The face of the CopC domain-containing protein targeted here poses a problem of mixed chemistry. Its strands set basic, acidic and hydrophobic side chains close together, beside a short acidic loop. A binder has to cover this surface while making up for the water it strips from the charged groups.

Target sequence: MKIKTILLGGLTVLFSTFASLAHSPMKSTSPENEAMLDAEPEMLHLNFAKPARVLKVVMTHSTADASHETRVEIPTKDAVEEMHLTPEFMGEGTYKVEWRALGEDGHVIKGDFTFDVAG

Starting antibody Fv: VH: EVQLVQSGAEVKKPGESLKISCKGSGYIFTDFLIGWVRQMPGKGLEWMGIIDPRTLLARYSPSFQGQVTISADKSITTAYLQWSSLKASDTAMYYCARVIATDDTLVYDLWGQGTLVTVSS VL: DIVMTQTPLSSPVTLGQPASISCRSSQSLTEPNFAPQLSWLQQRPGQPPRLLIYEATNRASGVPDRFSGSGAGTDFTLKISRVEAEDVGVYYCMQTHEDPHTFGGGTKVEIK

A model of the two together, with the target as the first chain:
């Protein structure tokens, strides 16, 4: 007897995190942190609270058996309020994106977010 | 030639104002930050603060907040350190340094020759 | 504030012999996938500081290969494999991990 499995394509689960926003450098990301995706996203979107100069982005793809780190190419050294990144995604698994940027006052700001891609 | 050239030595009295300068040349001034560091006679190095010449925003060590003003004029590629009222305890060597944001860190990669400030009654 | 503790305070060394300088931070300077924000500076007598090592292990341009940096977390080391007369001076570690940026107390290297 086979249990009916319903695969819901394109379902994105939004998790709202409540942190002290007085000092948060990141307004939002796409995928949102802890998002559960049915397919690879088209891109990564970093939306900063204030203009920032992105210095480094590392994407780690993890499966049960392996992990692989990708240093994501940064398209500009200019300060921006938002940045779109197009790394090569590695299929299903857990992704962690870690980033560093230079804020307006020369402060190094940093953060991360995760998302899962289901097969 | 890439260099930071600071203004000459100063001899001042307590209560006087002072503005010393740090001129960058041979590089794109607004691509880097400028930091200020104090060295009291016979002592080690102390961070005073840092400025981004692009935004003109400065931040300070808590020990120096309200004691000095850090500023810049990008049209003449120059950063400044300024006191409104000097104290004898301000007698020290003052260095400016160029700061690059690498992929991961802030690095003080080029230092000026220093400005000796002597404050005596 | 991150406190940077250097040892020794003074390192008298015979020419051609190695020197080793330790720097300990009051909190970790290491984060995954990112280099430690730890630099080593040299200050020769009567001169401004000069960058020797950045990101704990990388030599700055023009620095001889007898200088090497190592370490992670809270413990970092600067080594001079064979001390030369021009290496006399005071050496500082410096963290830029957080504000305020802080320095070690310095280590005086001198020829005995």
């Amino acid at each position: 007897m086979k249990i009916k499995t319903i695969l819901l394509g394109g379902l994105t689960v939004l998790f709202s995190t409540f942190a002290s926003l007085a000092h948060s450098p990141m307004k939002s990301t796409s995928p949102e942190n802890e998002a559960m995706l049915d397919a690879e996203p088209e891109m990564l979107h970093l939306n900063f609270a204030k203009p920032a100069r992105v210095l480094k982005v590392v994407m780690t793809h993890s499966t049960a058996d392996a992990s692989h780190e990708t240093r994501v190419e940064i398209p500009t050294k200019d300060a921006v309020e938002e940045m779109h990144l197009t790394p090569e995604f590695m299929g299903e698994g857990t992704y962690k994106v870690e980033w560093r940027a230079l804020g307006e006052d020369g402060h190094v700001i940093k953060g991360d977010f995760t998302f899962d891609v289901a097969g | 030639e890439v260099q930071l050239v600071q203004s000459g030595a100063e001899v001042k009295k307590p209560g006087e104002s002072l503005k010393i300068s740090c001129k960058g040349s041979g590089y794109i001034f607004t691509d880097f930050l400028i930091g200020w560091v104090r060295q009291m006679p016979g002592k080690g190095l102390e961070w005073m603060g840092i400025i981004d010449p692009r935004t003109l925003l400065a931040r300070y060590s808590p020990s120096f907040q309200g004691q000095v003003t850090i500023s810049a004029d990008k049209s003449i590629t120059t950063a400044y350190l300024q006191w409104s009222s000097l104290k004898a305890s301000d007698t020290a060597m003052y260095y400016c340094a160029r700061v690059i944001a690498t992929d991961d860190t802030l690095v003080y990669d080029l230092w000026g020759q220093g400005t000796l400030v002597t404050v005596s009654s | 504030d991150i406190v940077m503790t250097q040892t020794p305070l003074s390192s008298p060394v015979t020419l051609g012999q190695p020197a080793s300088i330790s720097c300990r931070s009051s909190q970790s300077l290491t984060e995954p996938n990112f280099a430690p924000q730890l630099s080593w500076l040299q200050q020769r007598p009567g001169q401004p500081p000069r960058l020797l090592i950045y990101e704990a292990t990388n030599r700055a341009s023009g620095v001889p290969d007898r200088f090497s940096g190592s370490g992670a977390g809270t413990d970092f080391t600067l080594k001079i494999s064979r001390v030369e007369a021009e290496d006399v001076g005071v050496y500082y570690c410096m963290q830029t991990h957080e504000d305020p940026h802080t320095f070690g107390g310095g280590t005086k290297v001198e020829i005995k």

All structures and outcomes below are computed from models of the interface, and none is measured. Numbering runs sequentially along each chain, without an antibody scheme. Binder residues are marked heavy or light, and the rest belong to the target. Each mutant is compared with the reference, the best design up to that point, which at first is the starting Fv.

## Heavy L106Q

Introduced into the binder, heavy L106Q gives a predicted affinity that is severely compromised. In the reference, heavy Leu106 of CDR-H3 rests against Val108 on a target strand. The mutant yields no reliable complex, so its contacts cannot be read. Probably a polar amide, which needs hydrogen-bond partners, is a poor neighbour for the hydrocarbon side chain of valine.

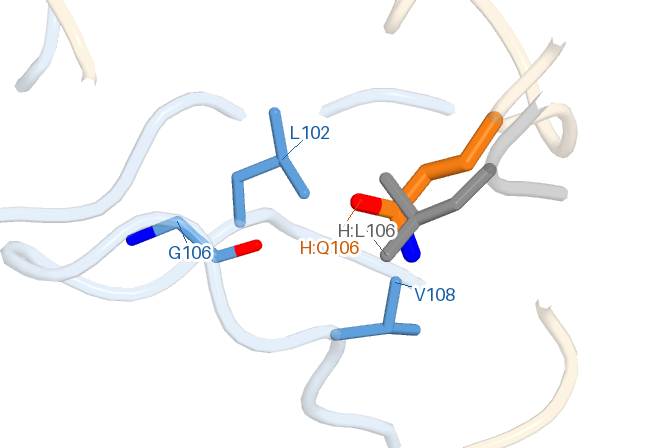
Heavy L106Q near target Leu102, Gly106 and Val108, with the old side chain in gray, the new one in orange and target residues in blue. Only one of the repeated predictions is pictured each time, with dashes for its possible hydrogen bonds; the discussion ignores those that don't recur across predictions.

## Light F34Y

Against the target, light F34Y makes for a worse predicted binder. Light Phe34 of CDR-L1 lies against Lys56, Glu98 and Arg100, whose methylene groups offer a ring some nonpolar surface. Tyrosine adds only a hydroxyl, yet the mutant cannot be placed with confidence. The hydroxyl may crowd the site or be buried without a partner.

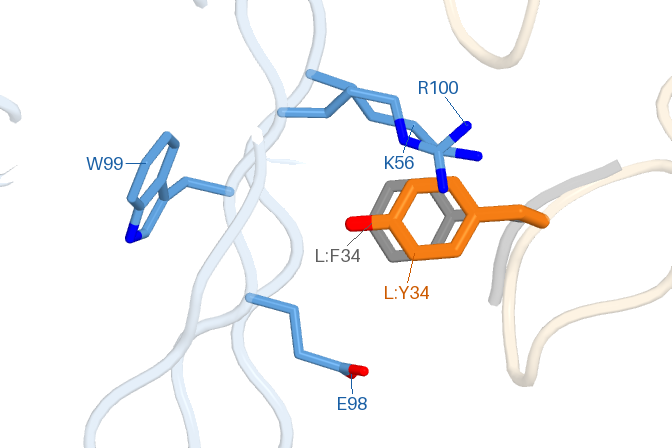
Light F34Y with target Lys56, Glu98, Trp99 and Arg100.

## Light F34W

Swapped into the reference, light F34W does not appreciably alter modelled binding. The indole keeps the contacts with Lys56, Glu98 and Arg100 and also reaches Trp99, without a net benefit. Since a larger ring fits, the trouble with tyrosine seems to lie in its hydroxyl more than in overall bulk. The reference keeps phenylalanine.

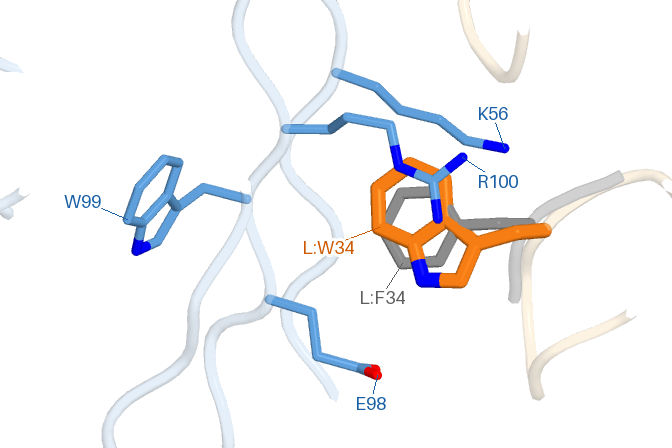
Light F34W with target Lys56, Glu98, Trp99 and Arg100.

## Heavy D31E

For heavy D31E, the model expects binding to hold. Heavy Asp31 of CDR-H1 only grazes Arg53, and glutamate does the same. An extra methylene with unchanged charge appears to matter little at this edge of the interface, and it is not carried forward.

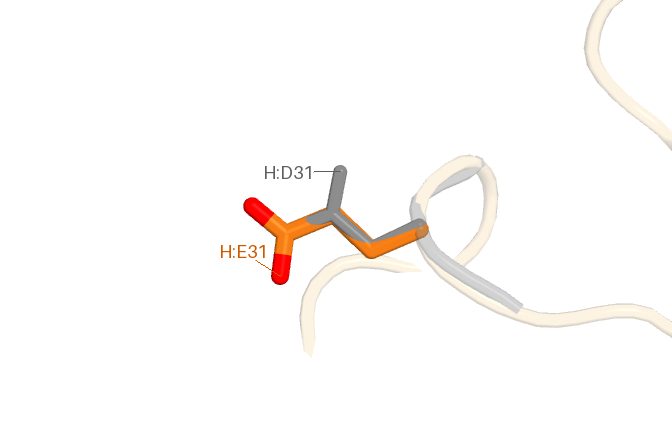
Heavy D31E, with no target residue near enough to be drawn.

## Heavy L57I

Introduced into CDR-H2, heavy L57I gives a computed affinity that is conserved. Leucine and isoleucine both sit against Glu104 and Asp105 in the target loop, and in the mutant heavy Arg59 also leans on Asp105. The isomers seem to cover the loop about equally well, so leucine stays.

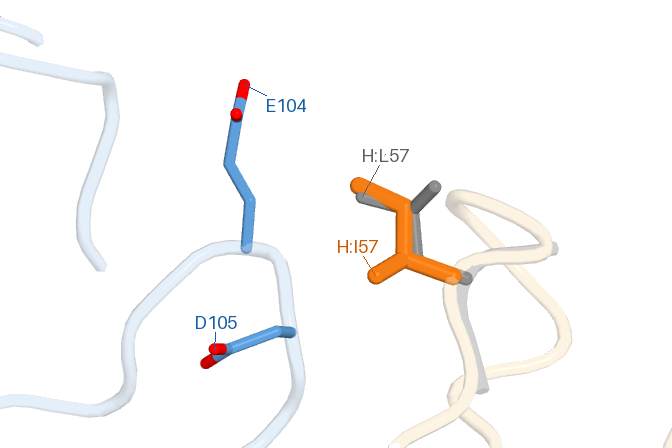
Heavy L57I beside target Glu104 and Asp105.

## Light E31W

Light E31W is predicted to make for a worse binder. Light Glu31 of CDR-L1 forms salt bridges with Arg100 and Lys110 and lies along the lysine. Tryptophan still touches Lys110 but cannot pair with either charge. Light Gln37 picks up a hydrogen bond to Arg100, while light Phe34 loses contact with Glu98. The new hydrogen bond apparently does not repay the lost ion pairs.

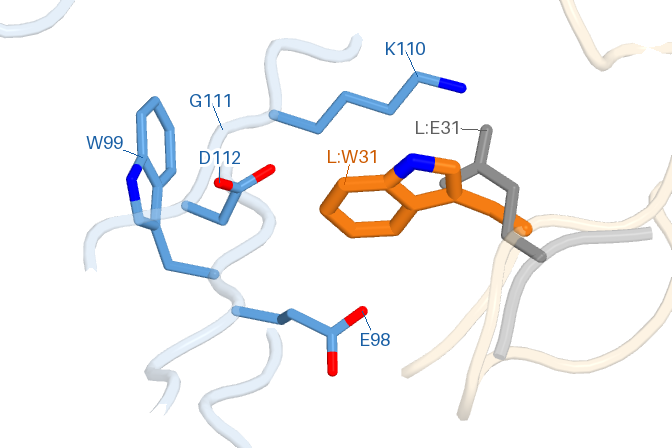
Light E31W, with the old binder laid onto the new pose, near target Glu98, Trp99, Lys110 and Asp112.

## Heavy T55R

Swapped into the reference, heavy T55R impairs predicted binding. Heavy Thr55 of CDR-H2 nestles against Glu104 and hydrogen-bonds to its backbone. Arginine might look suited to an acidic loop, but no dependable pose emerges. A long, flexible side chain probably cannot reproduce the close fit of threonine, and the positive charge of nearby Arg53 may add a penalty.

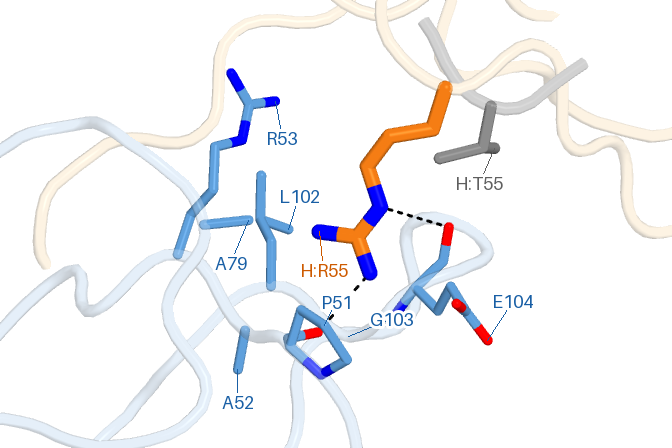
Heavy T55R among target residues including Arg53, Leu102, Gly103 and Glu104.

## Light P32L

For light P32L, binding is expected to hold. Proline and leucine alike make only glancing contact with Glu98 from CDR-L1, which suggests that the loop does not depend on the rigidity of proline. Heavy Arg59 again gains contact with Asp105, and again there is no clear advantage. The reference is unchanged.

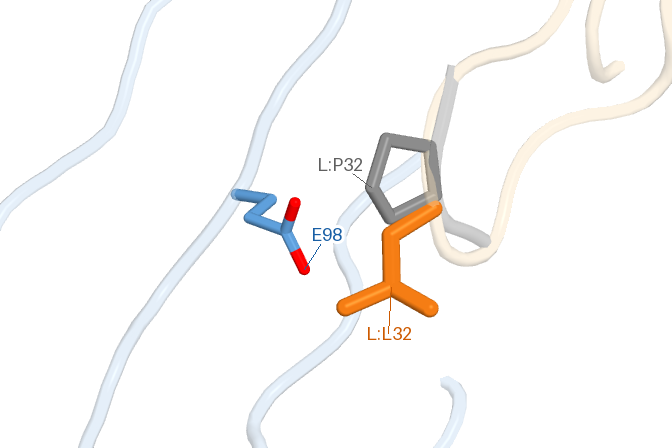
Light P32L beside target Glu98.

## Light E31L

Introduced into the binder, light E31L gives a modelled affinity that is compromised. Leucine is close to glutamate in size but lacks the carboxylate that pairs with Arg100 and Lys110. The mutant's pose is too uncertain to interpret, though the outcome suggests that bulk alone does not explain the loss with tryptophan.

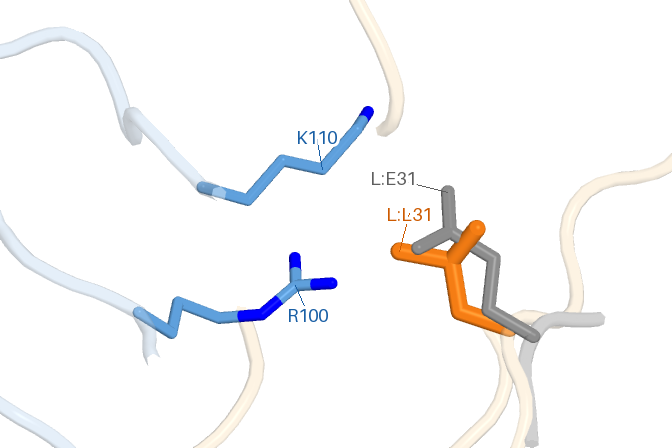
Light E31L with target Arg100 and Lys110.

## Light E31Y

Against the target, light E31Y makes for a worse binder in the model. Tyrosine can hydrogen-bond, but it offers Arg100 and Lys110 no opposite charge, and no trustworthy complex results. With tryptophan, leucine and tyrosine all falling short, the simplest inference is that this position needs its negative charge.

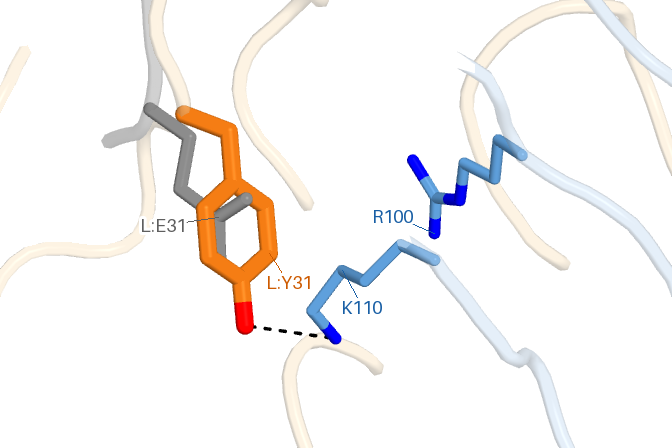
Light E31Y with target Arg100 and Lys110.

## Light N33D

Placed in the reference, light N33D sharply impairs computed binding. Light Asn33 of CDR-L1 touches Val58, makes a backbone hydrogen bond with Lys56 and hydrogen-bonds to Glu98. Aspartate keeps the shape but replaces an amide donor with a negative charge. Repulsion from Glu98 is a likely cause, although there is no reliable pose to confirm it.

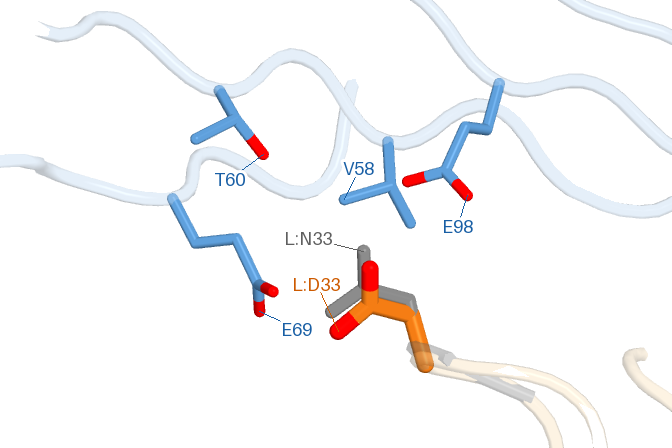
Light N33D near target Val58, Thr60, Glu69 and Glu98.

## Heavy R54Q

For heavy R54Q, the model expects binding to fall. Heavy Arg54 of CDR-H2 lies against Arg53, bringing like charges together. Glutamine keeps the contact without the repulsion, and heavy Asp52 gains a salt bridge to Arg53. Heavy Leu33 shifts from Gly106 to Leu102, while heavy Arg59 settles against Gly106. These changes look harmless or helpful and do not explain the result.

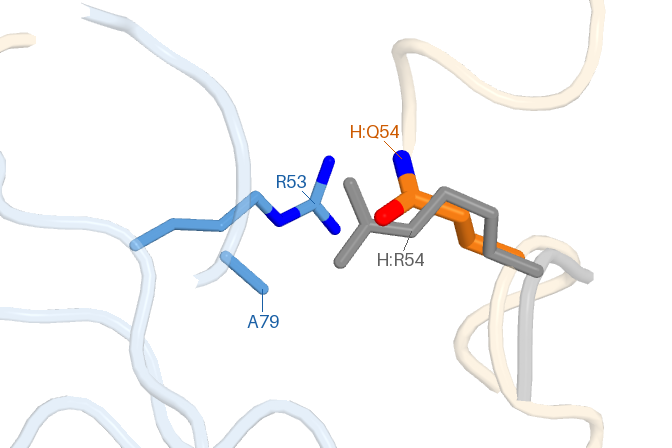
Heavy R54Q with target Arg53 and Ala79.

## Heavy D103M

Introduced into CDR-H3, heavy D103M gives a lower predicted affinity. Heavy Asp103 lies against Arg71 and forms a salt bridge with it. Methionine touches both Lys56 and Arg71 but pairs with neither charge, and heavy Asp104 loses its backbone hydrogen bond to Arg100. On these basic strands, broader nonpolar contact seems a poor trade for an ion pair.

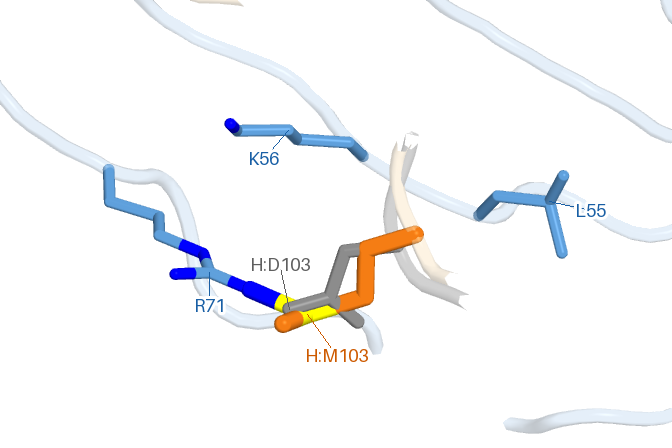
Heavy D103M with target Leu55, Lys56 and Arg71.

## Light H97D

Against the target, light H97D makes for a better predicted binder. Light His97 of CDR-L3 is only just in reach of Lys110, as is the aspartate. Opposite charges attract beyond touching distance, so an acid near this lysine plausibly helps. Elsewhere, heavy Arg59 gains contact with Asp105, heavy Asp104 exchanges its backbone hydrogen bond to Arg100 for packing, and light Glu31 no longer lies along Lys110. This mutant becomes the reference.

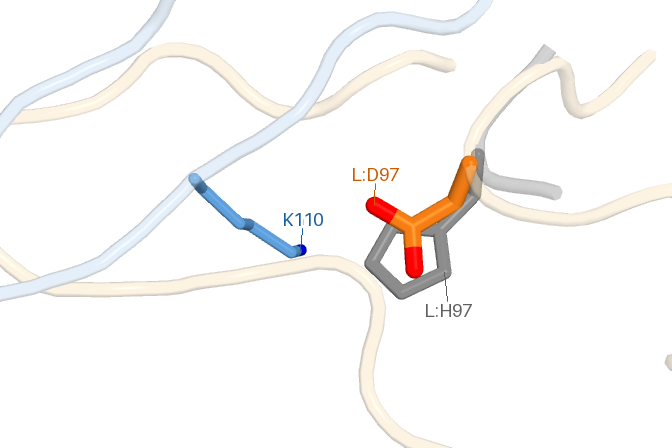
Light H97D beside target Lys110.

## Heavy D52Y

Swapped into the new reference, heavy D52Y boosts modelled binding. Heavy Asp52 of CDR-H2 merely brushes Glu104, whereas tyrosine spreads across Leu102, Glu104, Asp105 and Gly106. Light Asp99 gains contact with His107, and the charge of heavy Arg54 is no longer close to Arg53. The benefit may come from covering the loop with a ring, from removing an acid near other acids, or from both. The substitution is carried forward with light H97D.

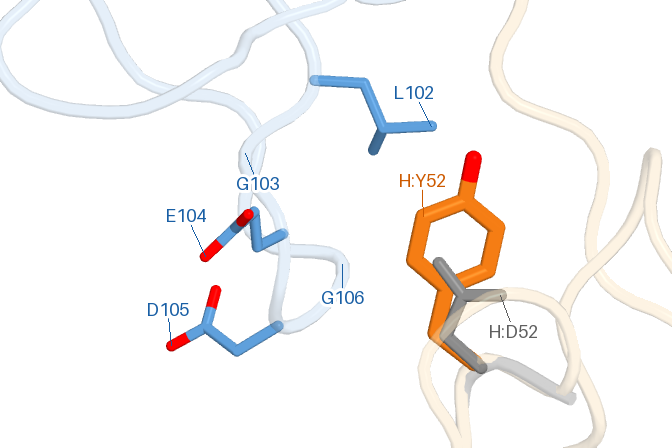
Heavy D52Y with target Leu102, Gly103, Glu104, Asp105 and Gly106.

## Heavy T105G

For heavy T105G, the model expects binding to rise. This CDR-H3 position hardly meets Val108 with either residue, and the differences lie around it. Heavy Asp104 regains its backbone hydrogen bond to Arg100, heavy Asp103 moves its packing from Arg71 to Lys56, and light Phe34 reaches Trp99. Heavy Tyr52 gives up contact with Glu104, as does heavy Ala101 with Leu55. Glycine permits backbone angles that threonine resists, which may let the loop seat its acids better. The mutant becomes the reference.

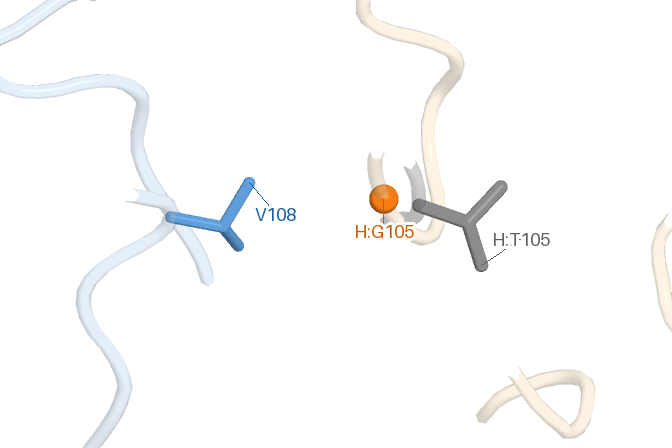
Heavy T105G beside target Val108.

## Light F34K

Introduced into the binder, light F34K gives a predicted affinity that is greatly compromised. The ring of light Phe34 spans Lys56, Glu98, Trp99 and Arg100. Lysine keeps only the Arg100 contact and puts a positive charge close to both Arg100 and Lys110.

The disturbance spreads. Light Asp97 loses the salt bridge to Lys110 that it has in the current reference, light Asn33 leaves Val58, and heavy Asp104 loses its backbone hydrogen bond to Arg100. Heavy Asp31 gains a backbone hydrogen bond with Arg53, but heavy Arg54 again approaches that like charge. Lost ring packing and added repulsion probably act together, and the substitution is not kept.

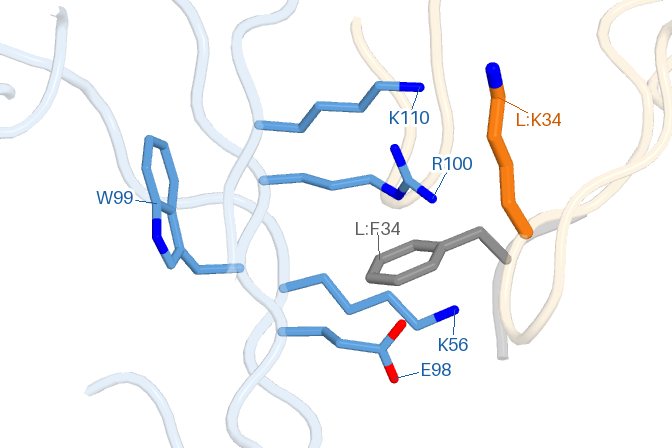
Light F34K with target Lys56, Glu98, Trp99, Arg100 and Lys110.

## The resulting design

The highest-ranked variant combines light H97D with heavy D52Y/T105G. It is predicted to bind far better than the starting Fv, and its interface is modelled with confidence.

Final sequence: VH: EVQLVQSGAEVKKPGESLKISCKGSGYIFTDFLIGWVRQMPGKGLEWMGIIYPRTLLARYSPSFQGQVTISADKSITTAYLQWSSLKASDTAMYYCARVIATDDGLVYDLWGQGTLVTVSS VL: DIVMTQTPLSSPVTLGQPASISCRSSQSLTEPNFAPQLSWLQQRPGQPPRLLIYEATNRASGVPDRFSGSGAGTDFTLKISRVEAEDVGVYYCMQTDEDPHTFGGGTKVEIK

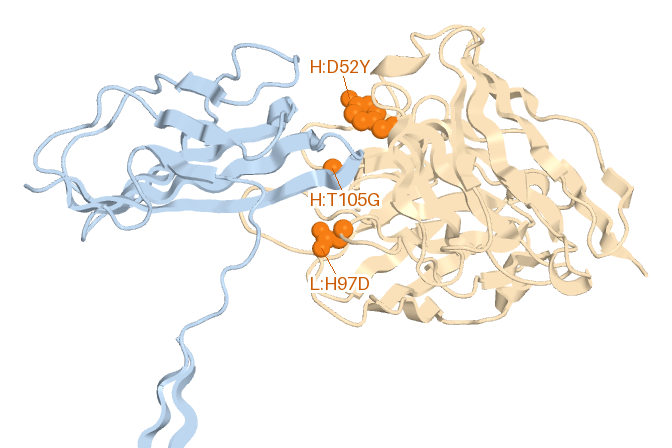
The whole final complex, with the target in pale blue, the binder in pale orange and the side chains that differ from the start as orange spheres.

Along the target's basic strands, the predictions favor acids. In the final model, heavy Asp103 pairs with Arg71, heavy Asp104 with Lys56, light Glu31 with Arg100 and light Asp97 with Lys110. Between these charges they favor a hydrophobic side chain at heavy 106 against Val108, phenylalanine or tryptophan at light 34, and a neutral amide at light 33 beside Glu98.

Around the acidic loop, the preference is for close packing and hydrogen bonds to the target backbone. Heavy Tyr52 and leucine or isoleucine at heavy 57 supply the cover, while heavy Thr55 and heavy Arg59 supply the bonds. Glycine is preferred to threonine at heavy 105, probably for its flexibility, and arginine to glutamine at heavy 54, for reasons that remain unclear.

The changes to avoid, by these predictions, are trading the acids at light 31 or heavy 103 for uncharged bulk, putting a polar amide against Val108, adding a hydroxyl to the ring at light 34, and replacing heavy Thr55 with a long basic side chain. New like-charge pairings appear especially costly, whether an acid beside Glu98 or a base beside Arg100 and Lys110.